The target is a DUF982 domain-containing protein from Mesorhizobium.

Target sequence: MDYLHFFSPVRISRGQGHPVEEVDNVAEAMVFLRKWPTGRRGPVYQCALNCCAAALSGQMSAEEARKAFTGFARITRLLDDDMALPVAGENMADIYALRR

Starting nanobody, numbered sequentially along its chain: EVQLVESGGRLVRTGGSLRLSCAASGRGVIIFTMGWFRQAPGKEREVVAAIKAFSGRTWHADFVKGRFTISRDNAKNTVYLQMNSLKPEDTAVYYCAALVLSLDTYRVENYWGQGTQVTVSS

Modelled complex:
């Protein structure tokens, strides 16, 4: 698990009505990419996806994958400049998806 | 594949304490969130508590705040639910759940245990 952890989280801002998300590991970065709209999956998306996959298989470091994911987030204008505080409930949204 | 094995559910008296355990095992996945749900007969399944595997951050539902505590043993991929000050309305089947990332498909998958019955008598 520690080999997938980022030294510092990538902070994601989606704008109005959405709290800032912190992505602090390769697995959660991959989960984020899997949800990205299919029509917006250009070369920077593919690079981030490939780097996260390589890190998950142990072929690349978590920090190298973090750099690729950060590049994706920058190009898609998702990066937060540390101006917003993380919302505690945001980290638990995934567990609510287990309802069936 | 992931297996979740709960244990610890039993009959206890009101005001009593109980500790539930859930051991997770599996190959080809990364477990990134685990939690406890409960379902009483005729009710919707509801989330009780959750924990993030990497950060260790926890969340507890308001109806159990101060009485239940989720924790995790990092070395064993095991989560616990310490249940104190139990009330009859806590009677339910308690389920362990996990969110995982499949390493062969890179899909998010969810897994549920079989459930363990907790019964609180007056």
């Amino acid at each position: 698990m520690d080999y997938l952890h980022f030294f510092s989280p990538v902070r994601i801002s989606r704008g109005q009505g959405h709290p800032v998300e912190e992505v602090d590991n390769v697995a959660e970065a991959m989960v984020f990419l899997r949800k990205w709209p299919t029509g917006r999956r250009g070369p920077v998306y593919q690079c981030a996806l490939n780097c996260c996959a390589a890190a998950l298989s142990g072929q690349m470091s978590a920090e190298e994958a973090r750099k690729a994911f950060t590049g994706f987030a920058r190009i898609t204008r998702l990066l937060d400049d540390d101006m917003a505080l993380p919302v505690a409930g945001e980290n638990m949204a995934d567990i609510y998806a287990l309802r069936r | 594949e992931v297996q979740l094995v709960e244990s610890g559910g039993r009959l206890v008296r009101t005001g009593g304490s109980l500790r539930l355990s859930c051991a997770a095992s599996g190959r080809g996945v990364i477990i990134f969130t685990m939690g406890w749900f409960r379902q009483a007969p005729g009710k919707e399944r509801e989330v009780v508590a959750a924990i993030k595997a990497f950060s260790g951050r926890t969340w507890h539902a308001d109806f159990v705040k101060g009485r239940f505590t989720i924790s995790r043993d990092n070395a064993k991929n095991t989560v616990y639910l310490q249940m104190n000050s139990l009330k009859p309305e806590d009677t339910a089947v308690y389920y362990c759940a996990a969110l995982v990332l499949s390493l062969d498909t890179y899909r998010v998958e969810n897994y549920w245990g079989q459930g363990t019955q907790v019964t609180v008598s007056s």

All structures and binding outcomes described here are computed predictions, not experimental measurements.

## Round 1: I31V and L101V

The binder's Ile31, in CDR1, only grazes target Met1, while Leu101, in CDR3, rests against target Ala27, Met30 and Leu56. Changing both to valine is disfavored by the calculation, and the starting nanobody remains the working design. No reliable pose emerges, but valine at 101 may be too short to cover this hydrophobic helical patch.

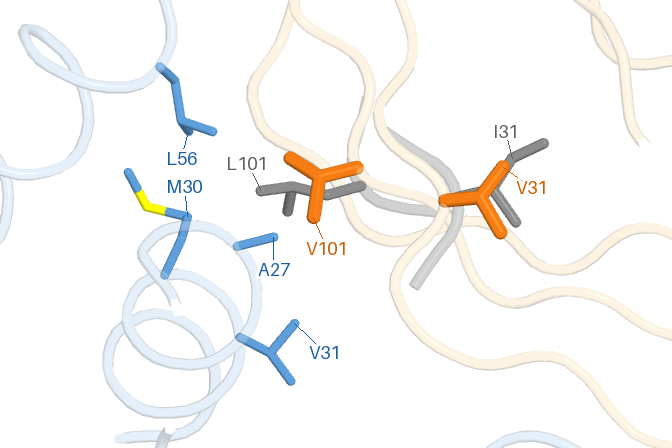
L101V and I31V near target Ala27, Met30 and Leu56, with old side chains in gray, new ones in orange and target residues in blue. Each close-up shows one of several predicted models, with close polar atoms joined by dashes; the text counts only contacts that most of the models share.

## Round 2: I31V and A50I

I31V returns alongside a substitution at CDR2 residue Ala50, which touches target Ile95. The pair is predicted to bind more tightly and becomes the working design. Ile50 reaches target Asn91 as well as Ile95, and binder Thr33 gains a hydrogen bond to target Asp94. Since binder Val31 still only brushes Met1, better space filling at 50 is the likelier explanation, though neither substitution is tested alone.

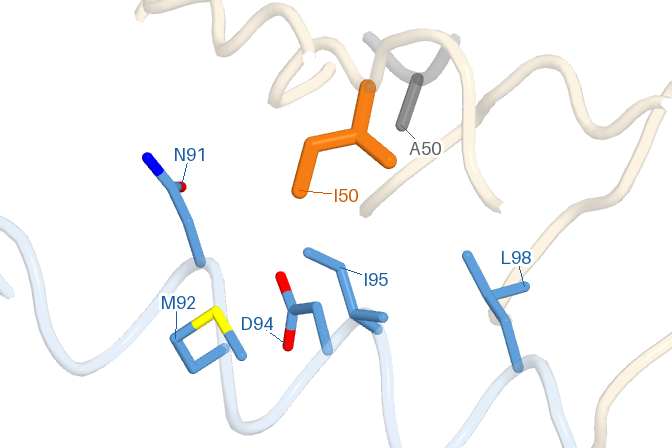
A50I beside target Asn91, Asp94 and Ile95.

## Round 3: I50S and N110W

Ile50 lies against target Asn91 and Ile95, and Asn110, in CDR3, hydrogen-bonds to the backbone of target Leu98. The variant comes out far behind in the prediction, with no dependable pose. Serine offers little nonpolar surface, and tryptophan cannot mimic a small amide, so either could be responsible.

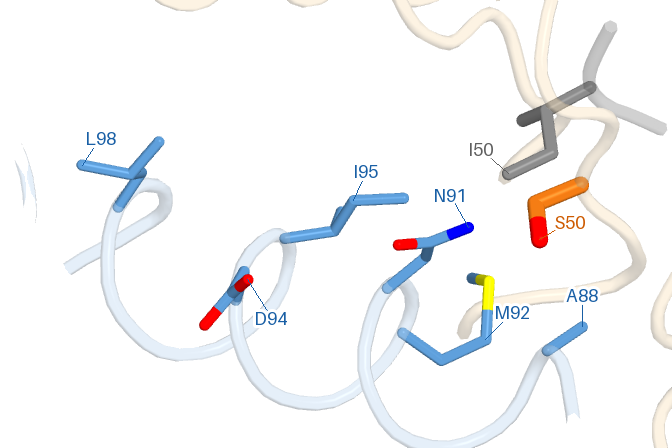
I50S among target Asn91, Ile95 and Leu98.

## Round 4: R57G and A97Y

Binder Arg57, in CDR2, forms a salt bridge with target Glu22, and binder Ala97, at the base of CDR3, just reaches target Leu98. Replacing both is predicted to destabilize the complex greatly. The binding geometry is uncertain, but glycine cannot supply the charge, and tyrosine may not fit where a methyl group sits.

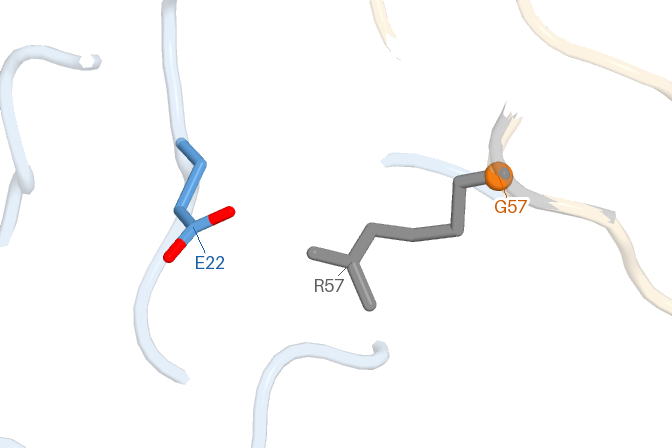
R57G and target Glu22, with the variant laid onto the earlier design's pose.

## Round 5: F54L and Y106F

Phe54, in CDR2, contacts target Met1, Leu4, His5 and Asn25. Tyr106, in CDR3, covers target Met30, Ala53 and Leu56, and its backbone hydrogen-bonds to Arg34. The calculation strongly disfavors this pair and cannot place it reliably. Losing the flat ring at 54, the hydroxyl at 106 or both could spoil the fit.

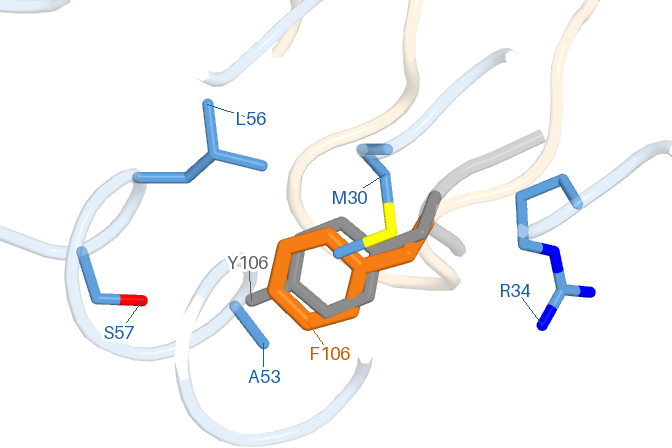
Y106F beside target Met30, Arg34, Ala53 and Leu56.

## Round 6: I30T and L101W

Ile30, in CDR1, touches target Met1, Leu4 and Ala27, adjoining the patch under binder Leu101. This variant is predicted to bind much more weakly, and its pose is unresolved. Threonine brings polarity to a nonpolar contact, while tryptophan may be too bulky for the surface around target Met30 and Leu56.

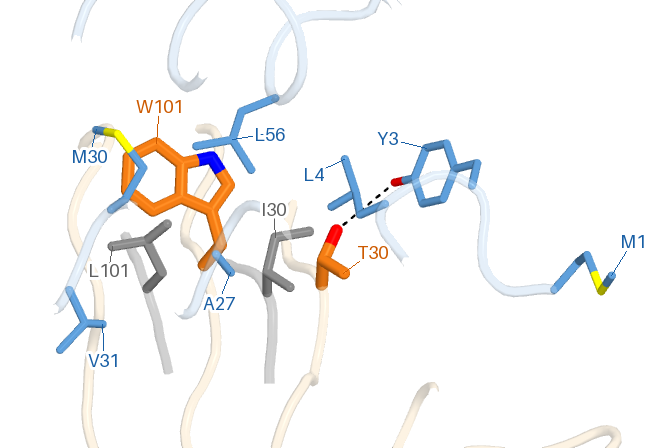
L101W and I30T near target Met1, Leu4, Ala27, Met30 and Leu56.

## Round 7: V31Y and N110W

Aromatic rings replace binder Val31, which skims target Met1, and Asn110, which bonds to the backbone of target Leu98. The result falls far behind in the prediction, without a trustworthy pose. Both variants carrying N110W fare poorly, casting suspicion on the tryptophan, although each includes another substitution.

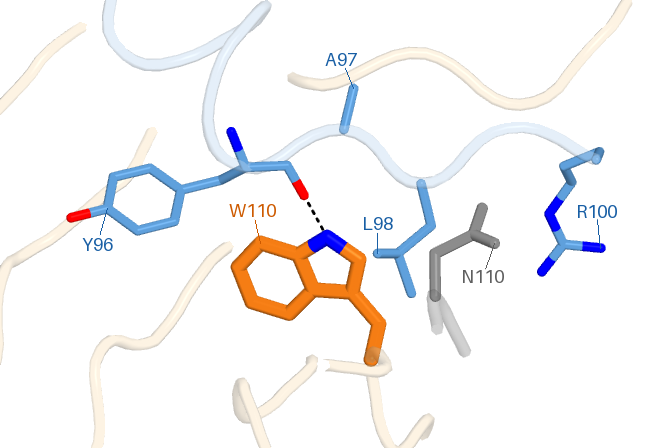
N110W near target Tyr96, Ala97, Leu98 and Arg100.

## Round 8: I50L and R57K

Ile50, next to target Asn91 and Ile95, becomes its isomer, while Arg57, paired with target Glu22, keeps its positive charge as lysine. These substitutions are strongly disfavored by the calculation. There are no reliable contacts to explain why, though altered branching or reach can matter even when the chemical class is preserved.

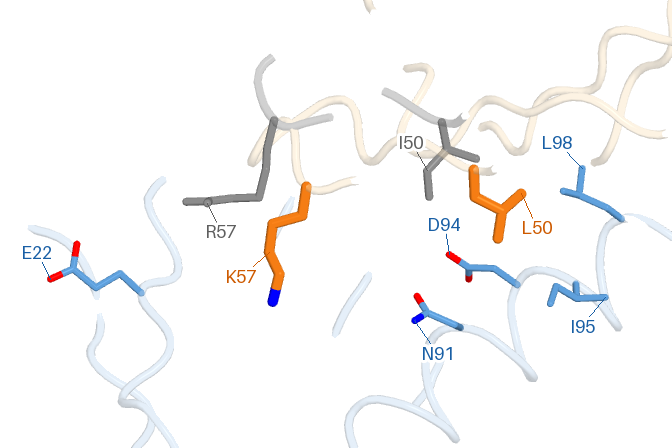
I50L and R57K with target Glu22, Asn91 and Ile95.

## Round 9: T105H and N110M

In CDR3, Thr105 lightly touches target Arg34, and Asn110 holds its hydrogen bond to the backbone of target Leu98. The predicted destabilization is large, and no clear pose results. Methionine, like tryptophan, lacks asparagine's amide, which suggests that this group matters in the current arrangement. The histidine may also contribute.

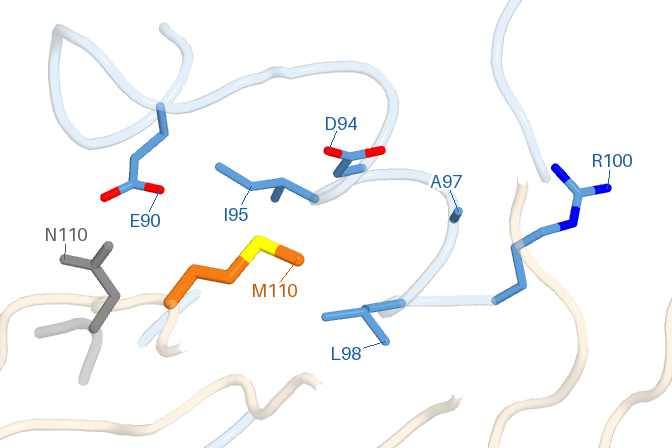
N110M among target Asp94, Ile95, Leu98 and Arg100.

## Round 10: I30L and V31W

Both substitutions fall in CDR1, where Ile30 meets target Met1, Leu4 and Ala27, and binder Val31 hardly reaches Met1. Much weaker binding is predicted. Without a dependable pose the cause stays open: leucine may fit differently from isoleucine, or tryptophan may crowd the target's N terminus.

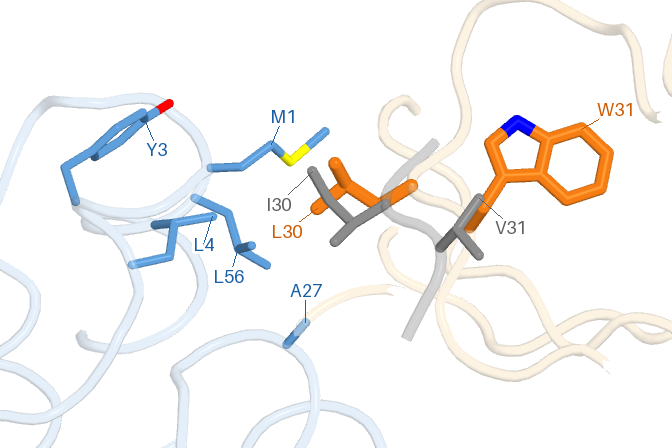
I30L and V31W beside target Met1, Tyr3, Leu4 and Ala27.

## Round 11: F32I and R107G

Phe32, in CDR1, leans on target Glu28 and Val31, while Arg107, in CDR3, sits near another positive residue, target Arg34. The variant comes out ahead in the prediction, and both substitutions enter the working design.

The pose shifts. Ile32 contacts target Ala27 and Val31, and Gly107 only grazes Arg34. Binder Lys52 trades its salt bridge with target Asp94 for one with Asp24 and bonds to the Glu22 backbone, while Leu101 gains contact with target Val31. Relief of charge repulsion and a more compact side chain at 32 could both help, but their effects cannot be separated.

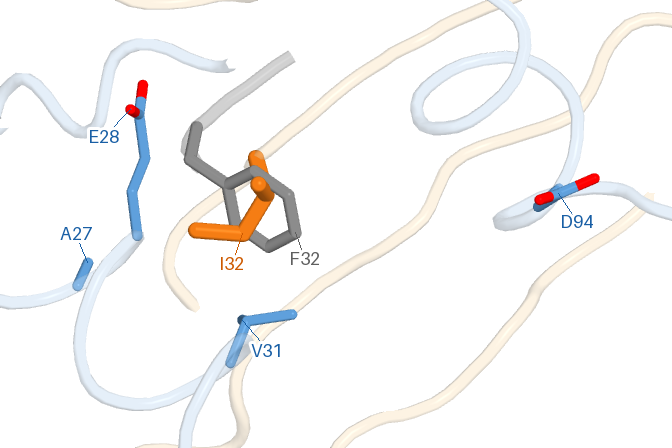
F32I near target Ala27, Glu28 and Val31.

## Round 12: I50Q and T58A

In the shifted pose, Ile50 touches target Ala93, while Thr58, also in CDR2, has no consistent target contact. This pair is predicted to stabilize the complex and is carried forward.

Gln50 lies against target Met92 and Leu98 and hydrogen-bonds to the Leu98 backbone. Binder Thr33 gains a bond to the backbone of target Tyr96 and contact with Met92, although binder Arg57 loses its salt bridge. Glutamine plausibly suits this loop because it combines reach with an amide that can pair with exposed backbone. Ala58 makes no steady contact, but an indirect effect remains possible.

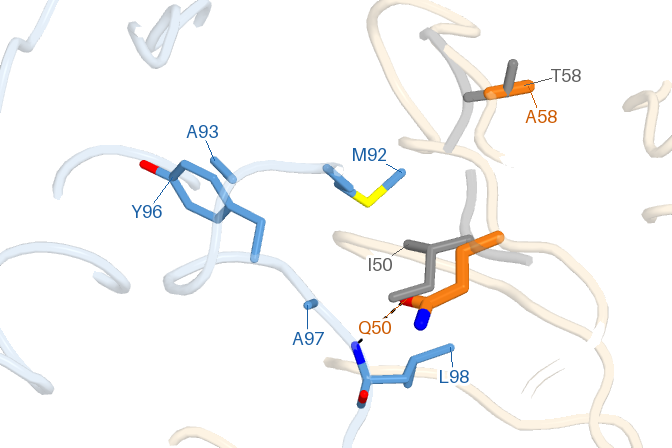
I50Q and T58A with target Met92, Ala93, Tyr96 and Leu98.

## Round 13: K52M and Y106E

Lys52 forms salt bridges with target Asp24 and Glu28 and bonds to the Glu22 backbone. Tyr106 covers target Met30, Ala53 and Leu56 and bonds to the Ala53 backbone. The variant is predicted to bind more weakly.

Met52 touches target Glu28, Met92 and Tyr96 without pairing charges. Glu106 retains only contact with Ala53 and its backbone bond to target Arg34. Each site appears to lose chemistry that matches its surroundings.

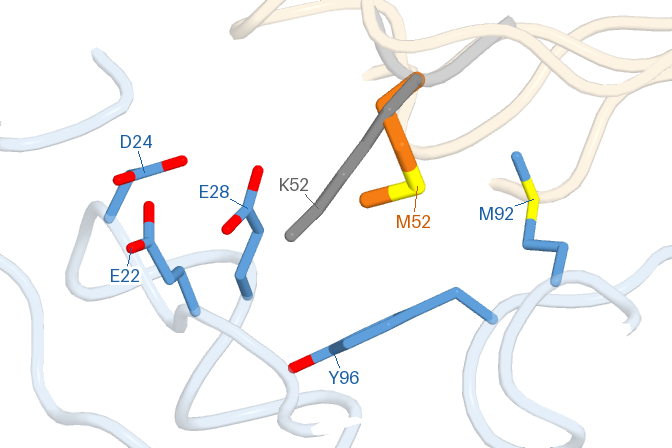
K52M among target Glu22, Asp24, Glu28, Met92 and Tyr96.

## Round 14: W59Y and L101V

Trp59, in CDR2, bonds to the backbone of target Glu90 and touches Asn91. Leu101 spans target Ala27, Met30, Val31 and Leu56. The calculation disfavors the pair.

Tyr59 contacts target Glu90 and Met92 without the hydrogen bond, and Val101 reaches only Ala27. This supports the idea from round 1 that valine is too short, though the lost bond may also count.

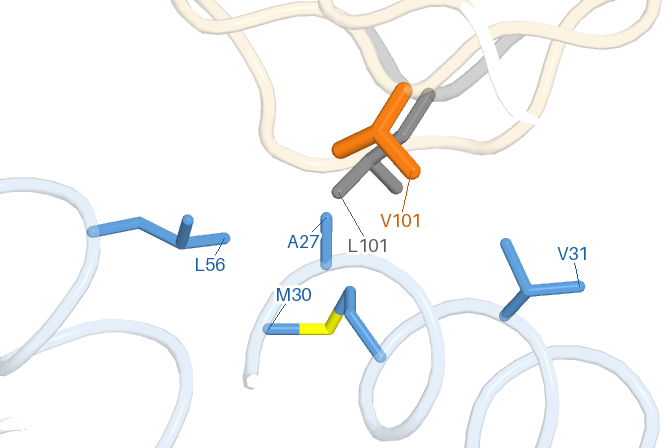
L101V facing target Ala27, Met30, Val31 and Leu56.

## Round 15: K52R and R57I

Lys52 engages the target's acidic cluster, whereas Arg57 now merely brushes target Val20 and Met92. The variant comes out about level in the prediction and is not adopted.

Arg52 keeps the salt bridge to target Glu28 and adds contact with Tyr96, perhaps offsetting its lost bonds to Glu22 and Asp24. Ile57 scarcely touches the target, suggesting that position 57 matters little in this pose.

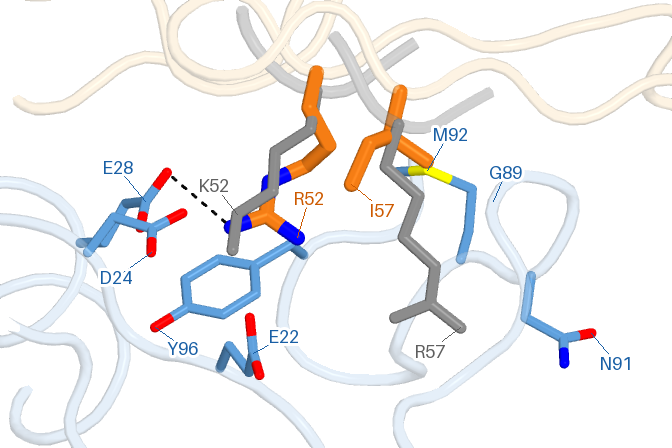
K52R and R57I near target Asp24, Glu28, Met92 and Tyr96.

## Round 16: T33S and T105S

Thr33, in CDR1, contacts target Met92 and Leu98 and bonds to the Tyr96 backbone, while Thr105 skims target Arg34. Predicted binding is essentially unchanged, and the working design keeps both threonines. Ser33 loses the packing but preserves the bond, and Ser105 stays marginal. At 33, the hydroxyl seems more important than the methyl group.

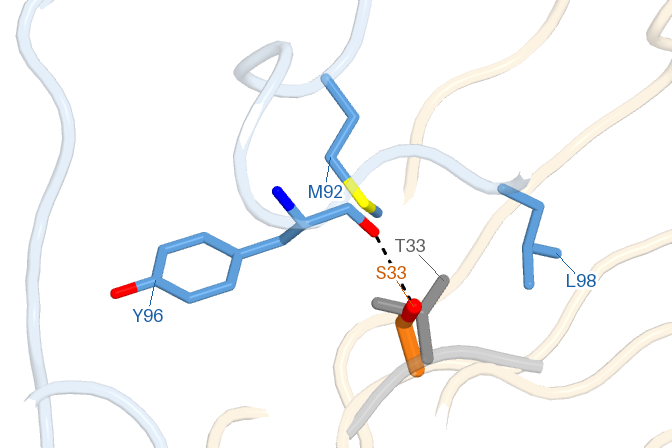
T33S beside target Met92, Tyr96 and Leu98.

## Round 17: Q50V and K52Y

Gln50 holds the target loop at Met92 and Leu98, and Lys52 pairs with target Asp24 and Glu28. Together the substitutions are predicted to destabilize the complex severely. Val50 only grazes target Ala93, and Tyr52 rests on Tyr96. The hydrogen bonds and salt bridges of the old residues are gone, which probably explains much of the decline.

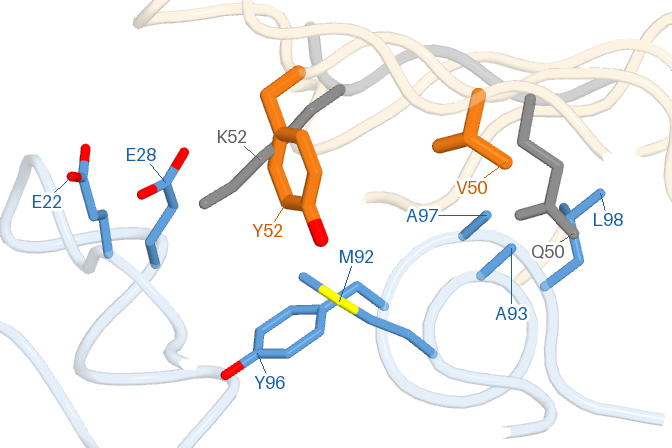
K52Y and Q50V with target Glu28, Ala93, Tyr96 and Leu98.

## Round 18: T33F and K52N

Thr33 bonds to the backbone of target Tyr96, while Lys52 sits among target Glu22, Asp24 and Glu28. This variant trails far behind in the prediction and cannot be placed with confidence. Phenylalanine adds bulk and lacks a hydroxyl, and asparagine is short and neutral, so both polar attachments may be compromised.

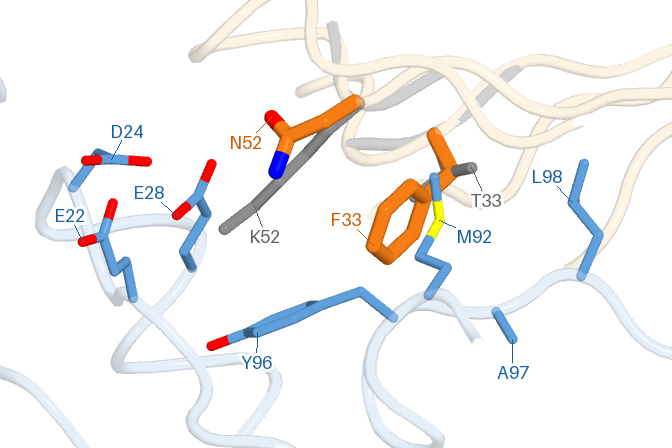
T33F and K52N near target Asp24, Glu28 and Tyr96, with the variant laid onto the earlier design's pose.

## Round 19: K52N and L101F

Asparagine again replaces the lysine that pairs with target Asp24 and Glu28, while phenylalanine replaces Leu101 over target Ala27, Met30, Val31 and Leu56. The calculation strongly disfavors the combination and yields no reliable pose. Lost charge, an oversized ring or both may be responsible.

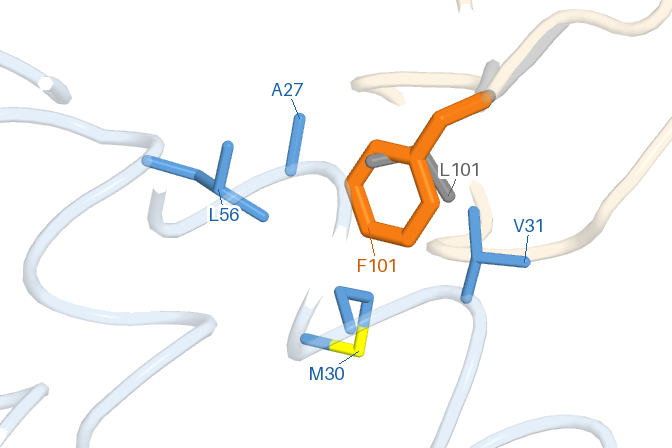
L101F by target Ala27, Met30, Val31 and Leu56, with the variant laid onto the earlier design's pose.

## What the predictions favor

The best design overall comes from round 12. It carries I31V, F32I, A50Q, T58A and R107G, and is predicted to bind far more tightly than the start, with a confidently modelled interface.

Final sequence: EVQLVESGGRLVRTGGSLRLSCAASGRGVIVITMGWFRQAPGKEREVVAQIKAFSGRAWHADFVKGRFTISRDNAKNTVYLQMNSLKPEDTAVYYCAALVLSLDTYGVENYWGQGTQVTVSS

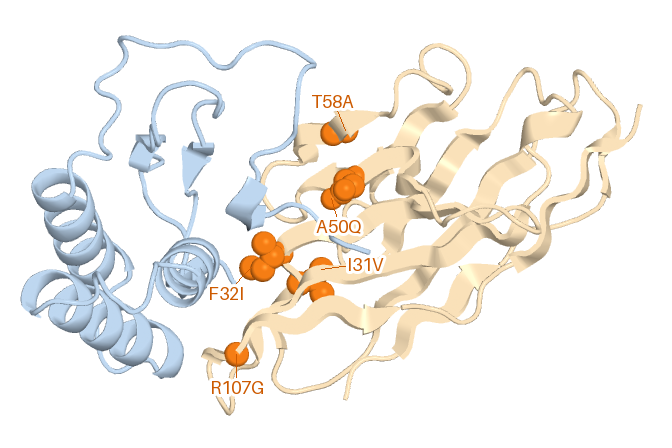
The whole final complex, with the target in pale blue, the binder in pale orange and side chains that differ from the start as orange spheres.

On the target's helical patch of Ala27, Met30, Val31, Ala53 and Leu56, the predictions favor well-fitted hydrophobic cover from binder Ile30, Ile32, Leu101 and Tyr106. Leucine appears suitably sized at 101, since variants with valine, phenylalanine or tryptophan all fall behind.

Opposite target Asp24 and Glu28, they favor a long, positive side chain at binder position 52, with lysine retained and arginine apparently tolerated. Along the target stretch from Glu90 to Leu98, they favor partners for backbone hydrogen bonds: a small hydroxyl residue at binder position 33, glutamine at 50 and tryptophan at 59.

Because substitutions come in pairs, each preference is an inference. With that caution, the predictions argue against a neutral residue at binder position 52, a positive charge at 107 beside target Arg34, replacement of Asn110 with a large hydrophobic residue, and bulky aromatic rings at binder positions 31, 33, 97 and 101.